The starting design was an antibody Fv that had no reliably predicted way of sitting on its target, the DNA-binding protein Tpen_0471 from Thermofilum pendens. All structures, and every judgment that a swap raised, lowered or preserved binding, were computed rather than measured.

Target sequence: MSYDEGGEELEEIKRRKLLEYQRALEAEKAKEEQKAREEAMRQEILRRILTPEARARLSNLKLVKPELVEALEIQLIQLAESRSVRVPIDDETLKQILARLYEAQRAREVKFRVSF

Starting design: VH: EVQLVESGGGLVQPGGSLRLSCAASGFSFFLSNMNWVRQAPGKGLEWVGEIKSKKNDATTHYAESVKGRFTISRDDSKNSLYLQMNSLKTEDTAVYYCARTVYRTGSGWGKPSGLDPWGQGTTVTVSS VL: DIVMTQTPLSLSVTPGQPASISCKSSQSLVDSDGDTYLNWVLQKPGQSPQRLIYEVSNRASGVPDRFSGSGSGTDFTLKISRVEAEDVGVYYCMQDLTPITFGQGTKLEIK

Computed backbone of the complex, before any changes:
């Protein structure tokens, strides 16, 4: 057995690991692109169902509680689609919705849950 | 109008495969968790499985009776839900419905609150 | 799996009379927050299932107020105060606390 055979096996292992790393990076990039597309679609719907003032309120809240606001955005879209609220949702209506959700969440001492 | 329409049912032999489709309209399908429910002739309703929205990684769950044989998938660009059925058995003969999970508002926010709407169903017959 | 048991499995009622359907679960349908996961589904003859009652006692959109749901824990009841011809069909209780399971169904017929 020659030392060159050991060197060739090592180089093949290095090449295989490089390919695996590149595939992992491509998969991660694809996942991030999907998340960005879904976010853009959600924001386009919200632009149509919220007044500018209500949308600004959510944007400000998102700076502090991003996961809560994302879940709330989905809920607002569902409320609008079920016609459970007048569209466009104005800032006063949004504040009422937020107040009711916060009161329900605080009364239960339960962290916010979203299964959608 | 919120609507679900199933298709792809038919006659297939035991051991065969079939793919069902469910076309959604009138709601934001990409945000919704979806279910398959079946009903054997003259029998009650049996839950088959679910697929979560892609925000929740499109995670799937199945009834034990179909686990390993059935695969639920979704294509949000086509507003479509799919059920791939492999290794079919005569006991898989049923009408198959798709249905959307409804979630609570206000108190209990985000928790499931039944299924609405349901599609019209598509019939799968597995026989020799 | 949570087993849902309905009684009776068949019910024949004179129009205008009340009807009552019992549903019992093998485990409590109440979560740690106190929320209950019991629903009723109606399947009219030749039709798809439709949402009837959710969260024990809330009527789905378009459901007449002669339908009412009640119960707690493991014992639930659907009542129709005055049965009408349009109420014929099969009624299922359904839990969604865990992976969904249905009762066997109760077939309601008019005498």
């Amino acid at each position: 057995m020659s030392y060159d055979e050991g060197g060739e096996e090592l180089e093949e292992i290095k090449r295989r690991k490089l390919l695996e790393y590149q595939r992992a990076l491509e998969a991660e990039k694809a996942k991030e692109e999907q998340k960005a597309r879904e976010e853009a679609m959600r924001q386009e719907i919200l632009r149509r169902i919220l007044t500018p003032e209500a949308r600004a309120r959510l944007s400000n809240l998102k700076l502090v509680k991003p996961e809560l606001v994302e879940a709330l955005e989905i809920q607002l879209i569902q409320l609008a689609e079920s016609r459970s609220v007048r569209v466009p949702i104005d800032d006063e209506t949004l504040k009422q919705i937020l107040a009711r959700l916060y009161e329900a969440q605080r009364a239960r001492e339960v962290k916010f849950r979203v299964s959608f | 109008e919120v609507q679900l329409v199933e298709s792809g049912g038919g006659l297939v032999q035991p051991g065969g495969s079939l793919r069902l489709s469910c076309a959604a309209s009138g709601f934001s399908f990409f945000l919704s968790n979806m279910n398959w429910v079946r009903q054997a002739p003259g029998k009650g309703l049996e839950w088959v499985g679910e697929i979560k929205s892609k925000k929740n990684d499109a995670t799937t769950h199945y009834a034990e009776s179909v686990k390993g044989r059935f695969t639920i998938s979704r294509d949000d660009s086509k507003n479509s839900l799919y059920l791939q059925m492999n290794s079919l058995k005569t006991e898989d003969t049923a009408v198959y419905y798709c249905a959307r999970t409804v979630y609570r508002t206000g108190s209990g926010w985000g928790k499931p609150s039944g299924l609405d709407p349901w599609g019209q169903g598509t019939t799968v017959t597995v026989s020799s | 799996d949570i087993v849902m048991t309905q009684t009776p499995l068949s019910l024949s009622v004179t129009p205008g009379q009340p009807a009552s359907i019992s549903c019992k679960s093998s485990q409590s349908l109440v979560d740690s927050d106190g929320d209950t996961y019991l629903n009723w589904v109606l399947q009219k003859p030749g039709q798809s299932p439709q949402r009837l009652i959710y969260e024990v006692s809330n009527r789905a959109s378009g459901v007449p107020d002669r339908f009412s749901g009640s119960g707690s824990g493991t014992d639930f009841t659907l009542k129709i105060s005055r049965v009408e011809a349009e109420d014929v069909g099969v009624y299922y209780c359904m839990q969604d606390l865990t992976p969904i399971t249905f009762g066997q169904g109760t077939k309601l017929e008019i005498k």

Binder residues are labelled heavy or light, and numbering is sequential along each chain.

## Candidate 1: heavy N33F

Heavy N33F put an aromatic ring in place of a CDR-H1 asparagine that had no assignable contacts. Next to the working design, initially the starting sequence, the variant was predicted to bind equally poorly. Its placement remained uncertain, and the swap was dropped.

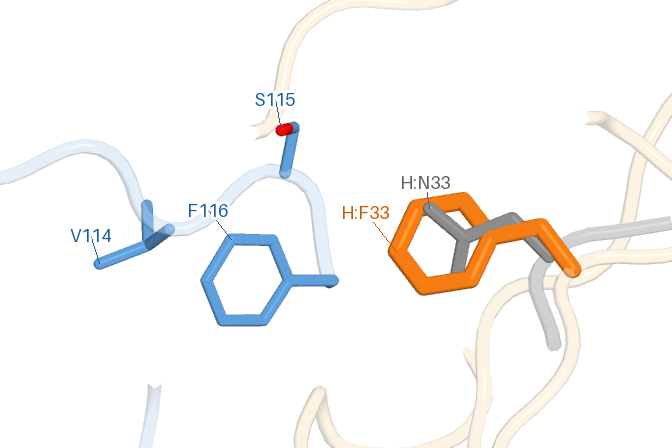
Heavy N33F, with the old side chain in gray, the new one in orange, and target V114, S115 and F116 in blue. The close-ups each come from a single predicted structure, whose polar contacts are dashed; a bond that most other predictions lack is treated as absent in the text.

## Candidate 2: heavy N56S + light D35W

Heavy N56S + light D35W shortened a CDR-H2 side chain and made an acidic CDR-L1 position aromatic. Neither old residue had known partners. After these swaps, the modelled hold on the target was as poor as before. No dependable interface appeared, and neither was kept.

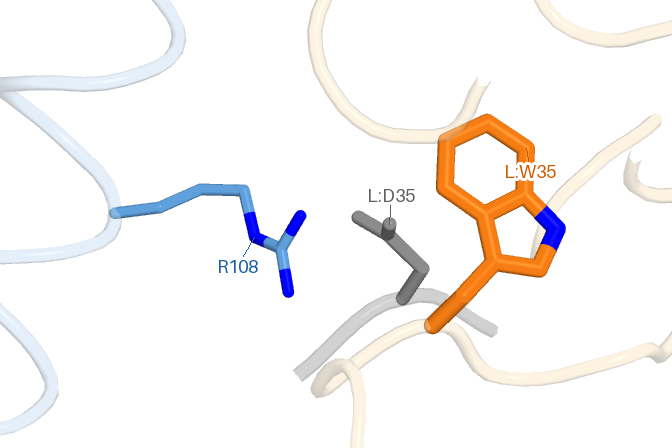
Light D35W, shown with target R108.

## Candidate 3: heavy K55F

Heavy K55F traded a CDR-H2 lysine, its contacts undetermined, for a hydrophobic ring. The swap did not move predicted binding and was set aside. The antibody still lacked a definite position on the target.

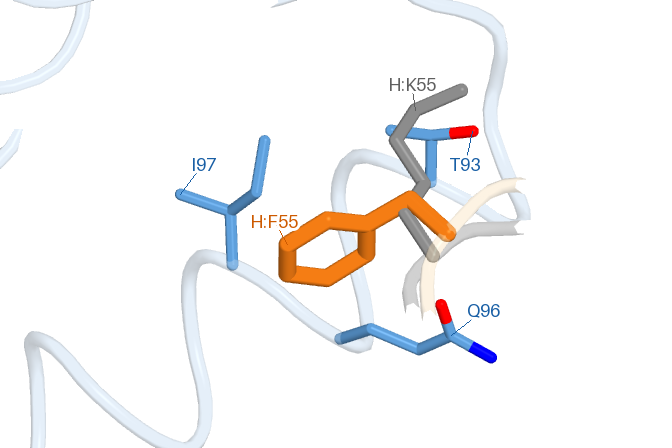
Heavy K55F with target T93, Q96 and I97, the old binder overlaid on the new pose.

## Candidate 4: heavy K54D + W109Y

Heavy K54D + W109Y reversed a charge in CDR-H2 and shrank an aromatic residue in CDR-H3, both without established contacts. When the pair was introduced, the computed complex was no stronger or weaker. Its geometry stayed unresolved, and the working design stood.

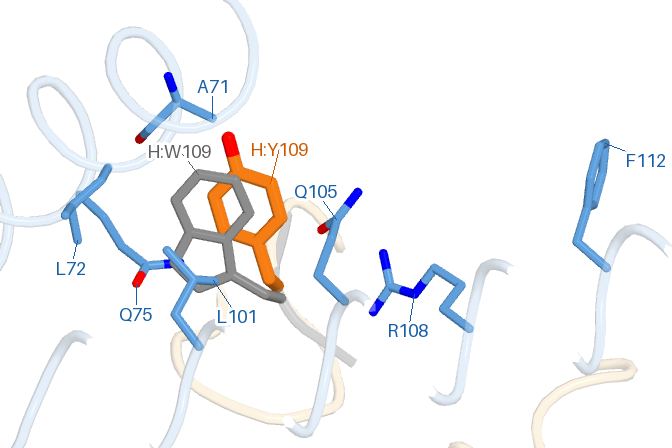
Heavy W109Y among target A71, L72, Q75, L101 and F112.

## Candidate 5: heavy W109Y

Heavy W109Y replaced the same tryptophan on its own. The variant was predicted to bind about as poorly as the working design and was not kept. The charge reversal had therefore probably not been hiding a benefit from tyrosine.

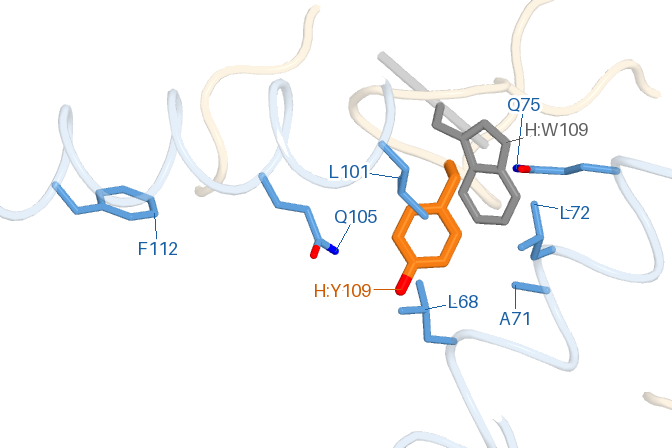
Heavy W109Y among target L68, A71, L72, Q75 and L101.

## Candidate 6: heavy P112L

Heavy P112L put leucine in place of a CDR-H3 proline with no assignable contacts. Next to the working design, this variant was predicted to bind far better, and it became the new working design.

The antibody now had a credible placement, yet heavy L112 made no consistent contact with the target, so the gain was presumably indirect. Proline restricts the backbone and lacks an amide hydrogen, and replacing it may have let the loop adopt a shape that suited the target.

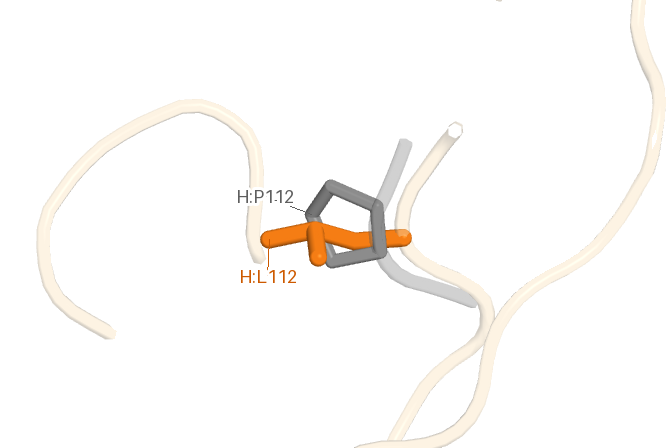
Heavy P112L, the old binder overlaid on the new pose, with no target residue near enough to draw.

## Candidate 7: heavy F30Q + light S32E

Heavy F30Q + light S32E changed a CDR-H1 ring that lay against target E38 and M41, and a CDR-L1 serine with no regular partner. After these swaps, the binder was predicted to hold on far more loosely, and both were dropped.

The model could no longer place the antibody reliably. Losing the ring's hydrophobic contact with methionine was a plausible cause, although the added negative charge may also have mattered.

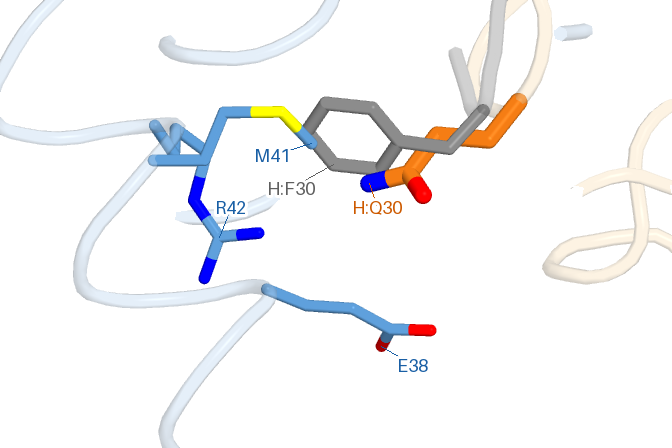
Heavy F30Q with target E38, M41 and R42.

## Candidate 8: heavy W109G

Heavy W109G removed the tryptophan side chain resting on target Q75 and L101. The swap left predicted binding about where it was, and the working design stayed unchanged.

Glycine only grazed target Q75, R100 and F116. Meanwhile, heavy K52 gained a hydrogen bond to the backbone of target R113, and heavy N56 gained one to target S115. Either these compensated, or the large ring had contributed little.

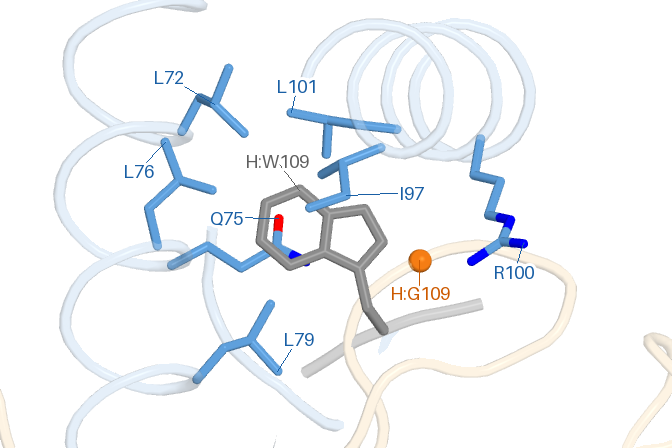
Heavy W109G with target Q75, L79, I97, R100 and L101.

## Candidate 9: heavy S28R + W109L

Heavy S28R + W109L replaced that tryptophan along with a CDR-H1 serine whose side chain and backbone both hydrogen-bonded to target E81. When the pair was introduced, the predicted complex was far weaker, and neither swap was kept.

No trustworthy placement remained. Arginine might seem a natural partner for glutamate, but it may have been too long for serine's close-range bonding. The tolerance for glycine at heavy 109 pointed toward arginine as the cause, without clearing leucine.

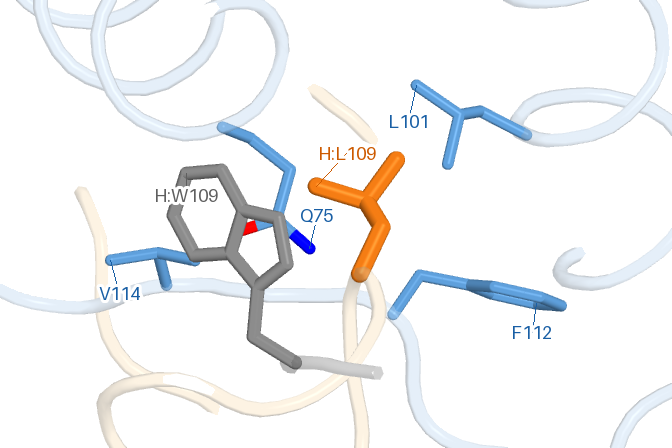
Heavy W109L with target Q75, L101, F112 and V114, the old binder overlaid on the new pose.

## Candidate 10: heavy Y103Q

Heavy Y103Q replaced a CDR-H3 tyrosine that leaned on target Q78 while its backbone hydrogen-bonded to target S82 and S84. The variant was predicted to bind worse and was discarded.

The antibody shifted, with glutamine meeting target Q75 and bonding to its backbone. Heavy L31 lost its bond to target Q78, and heavy K55 left target E70 and I74. New CDR-H2 contacts apparently did not compensate, suggesting that tyrosine had helped keep the loops aligned on the target.

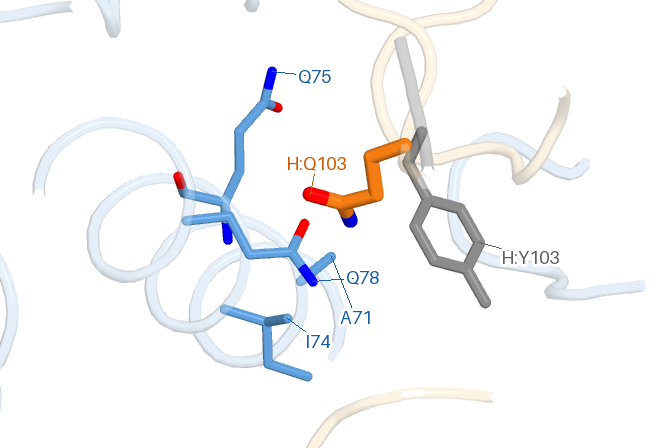
Heavy Y103Q with target A71, I74, Q75 and Q78, the old binder overlaid on the new pose.

## Candidate 11: heavy S28T + G110T

Heavy S28T + G110T changed the serine bonded to target E81 and a CDR-H3 glycine that brushed target Q75. Next to the working design, the variant was predicted to bind slightly better, and both swaps were carried forward.

Heavy T28 kept the bonds to target E81 and also reached target I45, as suits a residue that retains serine's hydroxyl and adds a methyl group. Heavy T110 settled against target Q75 and L79, its backbone bonding to the glutamine. Either threonine could have supplied the gain.

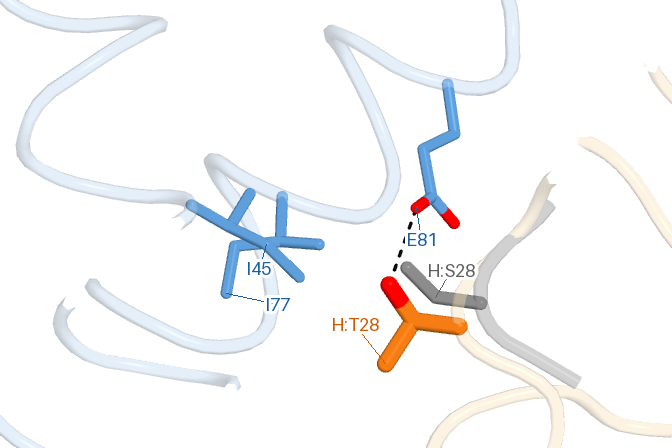
Heavy S28T with target I45, I77 and E81.

## Candidate 12: heavy T105F + W109G

Heavy T105F + W109G redistributed bulk within CDR-H3. The threonine touched target L79, and the tryptophan now lay against target L68, A71, Q75 and L101. After the swaps, the binder was expected to hold on slightly more tightly, and it became the working design.

Heavy F105 spread across target L79, I97, R100 and L101, while heavy G109 only skimmed the last of these. The heavy G106 backbone gained a hydrogen bond to target R100, and heavy T110 gained one to target Q75 while leaving target L79. The ring plausibly suited this largely hydrophobic patch, though its effect was not isolated.

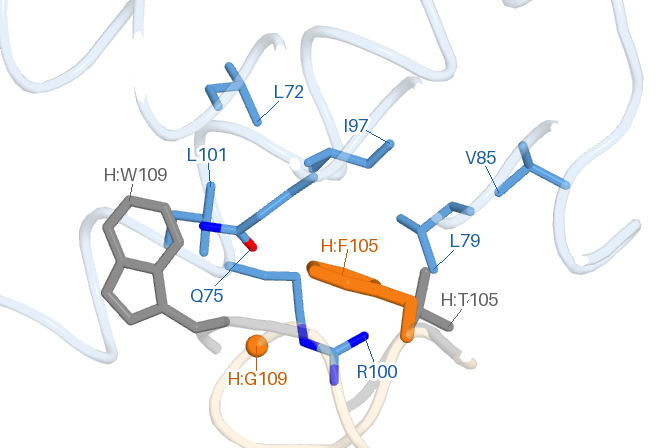
Heavy T105F + W109G with target Q75, L79, I97, R100 and L101.

## Candidate 13: heavy T28K + F30Y

Heavy T28K + F30Y altered the threonine contacting target I45 and E81 and the ring on target E38 and M41. The pair greatly impaired predicted binding and was dropped.

The antibody again lost any definite placement. Lysine echoed the earlier arginine, suggesting that long, positive side chains fit badly at heavy 28. Neither was tried alone, however, and tyrosine's added hydroxyl could also have interfered.

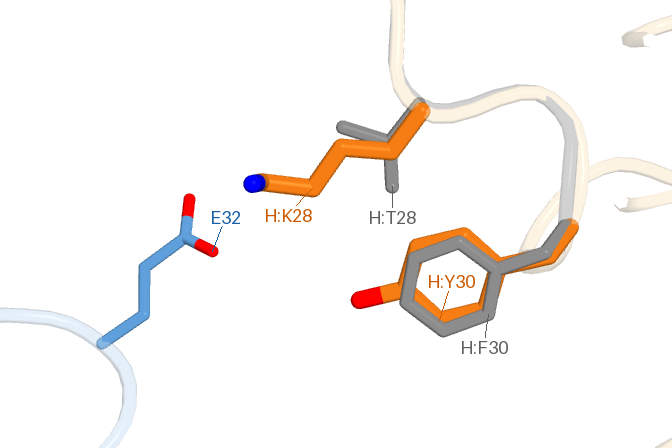
Heavy T28K + F30Y with target E32, the old binder overlaid on the new pose.

## Candidate 14: heavy F105T + G108P

Heavy F105T + G108P removed the ring from the patch around target L79 and replaced a glycine in faint contact with target A104 and R108. With both introduced, the computed complex was about as tight as before, and the working design stood.

Threonine still touched target L79 and hydrogen-bonded to target R100, while proline made little contact. Heavy G109 gained a backbone-to-backbone bond with target R100, and heavy T110 shifted its packing from target Q75 to L79. These contacts may have offset the missing ring.

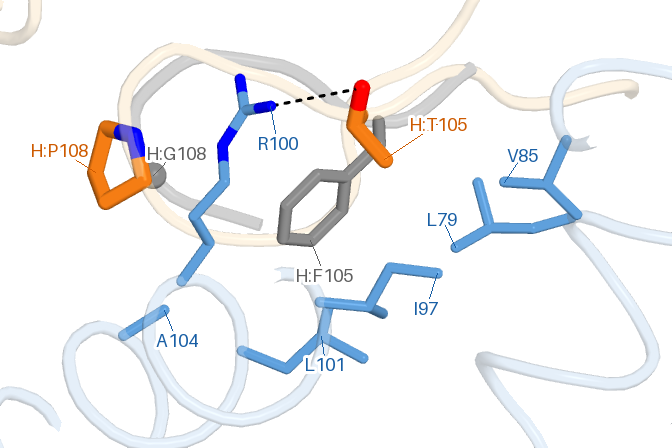
Heavy F105T + G108P with target L79, I97, R100, L101 and A104.

## Candidate 15: heavy K54D + G108Y

Heavy K54D + G108Y changed the same glycine and a lysine salt-bridged to target E38. The variant was predicted to bind about as well as the working design and was not adopted.

Aspartate put a like charge near target E38, while tyrosine lay against target E103 and A104. The backbone bond to target R100 passed from heavy G106 to heavy S107. New packing may have balanced the repulsion, or the salt bridge may have been worth little.

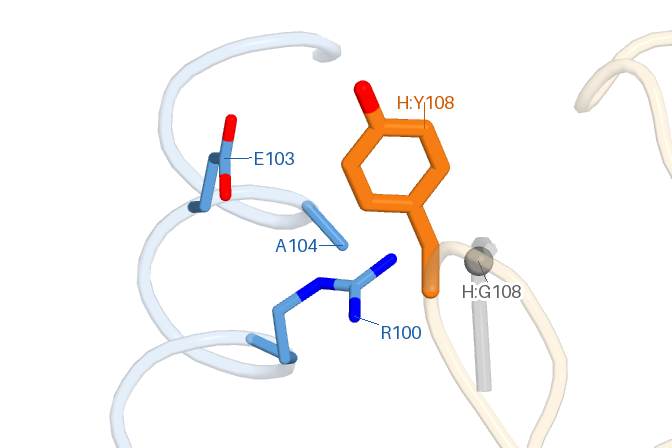
Heavy G108Y with target R100, E103 and A104.

## Candidate 16: heavy Y103T + R104N

Heavy Y103T + R104N replaced the tyrosine on target Q78 and an arginine that scarcely reached target L79 and S84. Next to the working design, the variant was predicted to bind worse, and it was set aside.

Threonine preserved tyrosine's contacts and added target L79, while asparagine remained peripheral, so local contacts did not explain the decline. Changes elsewhere might: heavy K55 lost its salt bridge to target E70, heavy V102 and G106 lost contacts with target S82 and R100 respectively, and heavy K111 approached the like-charged target R108.

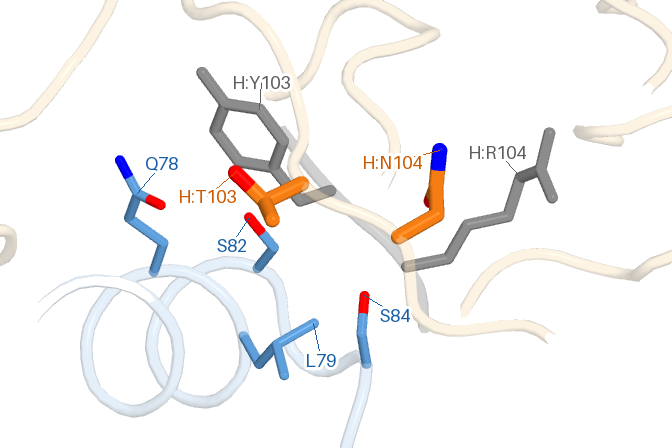
Heavy Y103T + R104N with target Q78, L79, S82 and S84.

## What this target wants

The best design overall was candidate 12, carrying heavy S28T + T105F + W109G + G110T + P112L. It was predicted to bind far better than the start, with moderate confidence in its interface.

Final design: VH: EVQLVESGGGLVQPGGSLRLSCAASGFTFFLSNMNWVRQAPGKGLEWVGEIKSKKNDATTHYAESVKGRFTISRDDSKNSLYLQMNSLKTEDTAVYYCARTVYRFGSGGTKLSGLDPWGQGTTVTVSS VL: DIVMTQTPLSLSVTPGQPASISCKSSQSLVDSDGDTYLNWVLQKPGQSPQRLIYEVSNRASGVPDRFSGSGSGTDFTLKISRVEAEDVGVYYCMQDLTPITFGQGTKLEIK

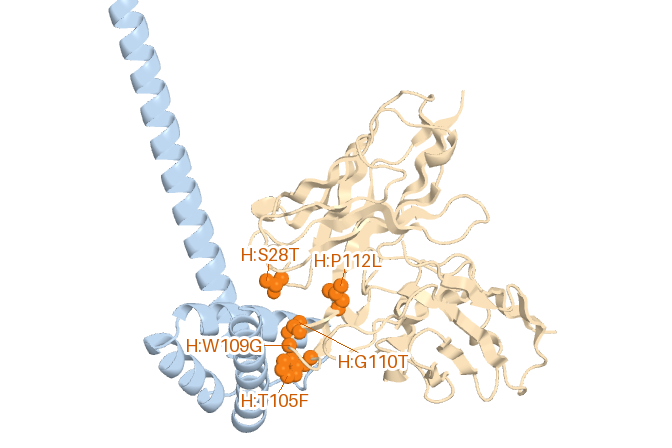
The final complex, with the target in pale blue, the binder in pale orange, and side chains that differ from the start as orange spheres.

The predictions favored an interface carried by the heavy chain, mostly against the target's helices. In CDR-H1, they favored a small hydroxyl-bearing residue at heavy 28 for target E81, and phenylalanine at heavy 30 for target E38 and M41. Heavy L31 covered target I74 and I77. In CDR-H2, heavy K54 and K55 paired with target E38 and E70, although the first pairing appeared negotiable.

In CDR-H3, the largest predicted gain came from leucine at heavy 112, which had no steady contact of its own. Tyrosine was preferred at heavy 103, against target Q78, and threonine suited heavy 110, beside target Q75. Heavy 105 could offer either a ring to the patch around target L79 or a hydrogen bond to target R100, while heavy 109 needed no bulk.

The predictions argued against proline at heavy 112 and smaller polar residues at heavy 103. Less certainly, because those swaps came in pairs, they also argued against long, positive side chains at heavy 28 and added polarity at heavy 30.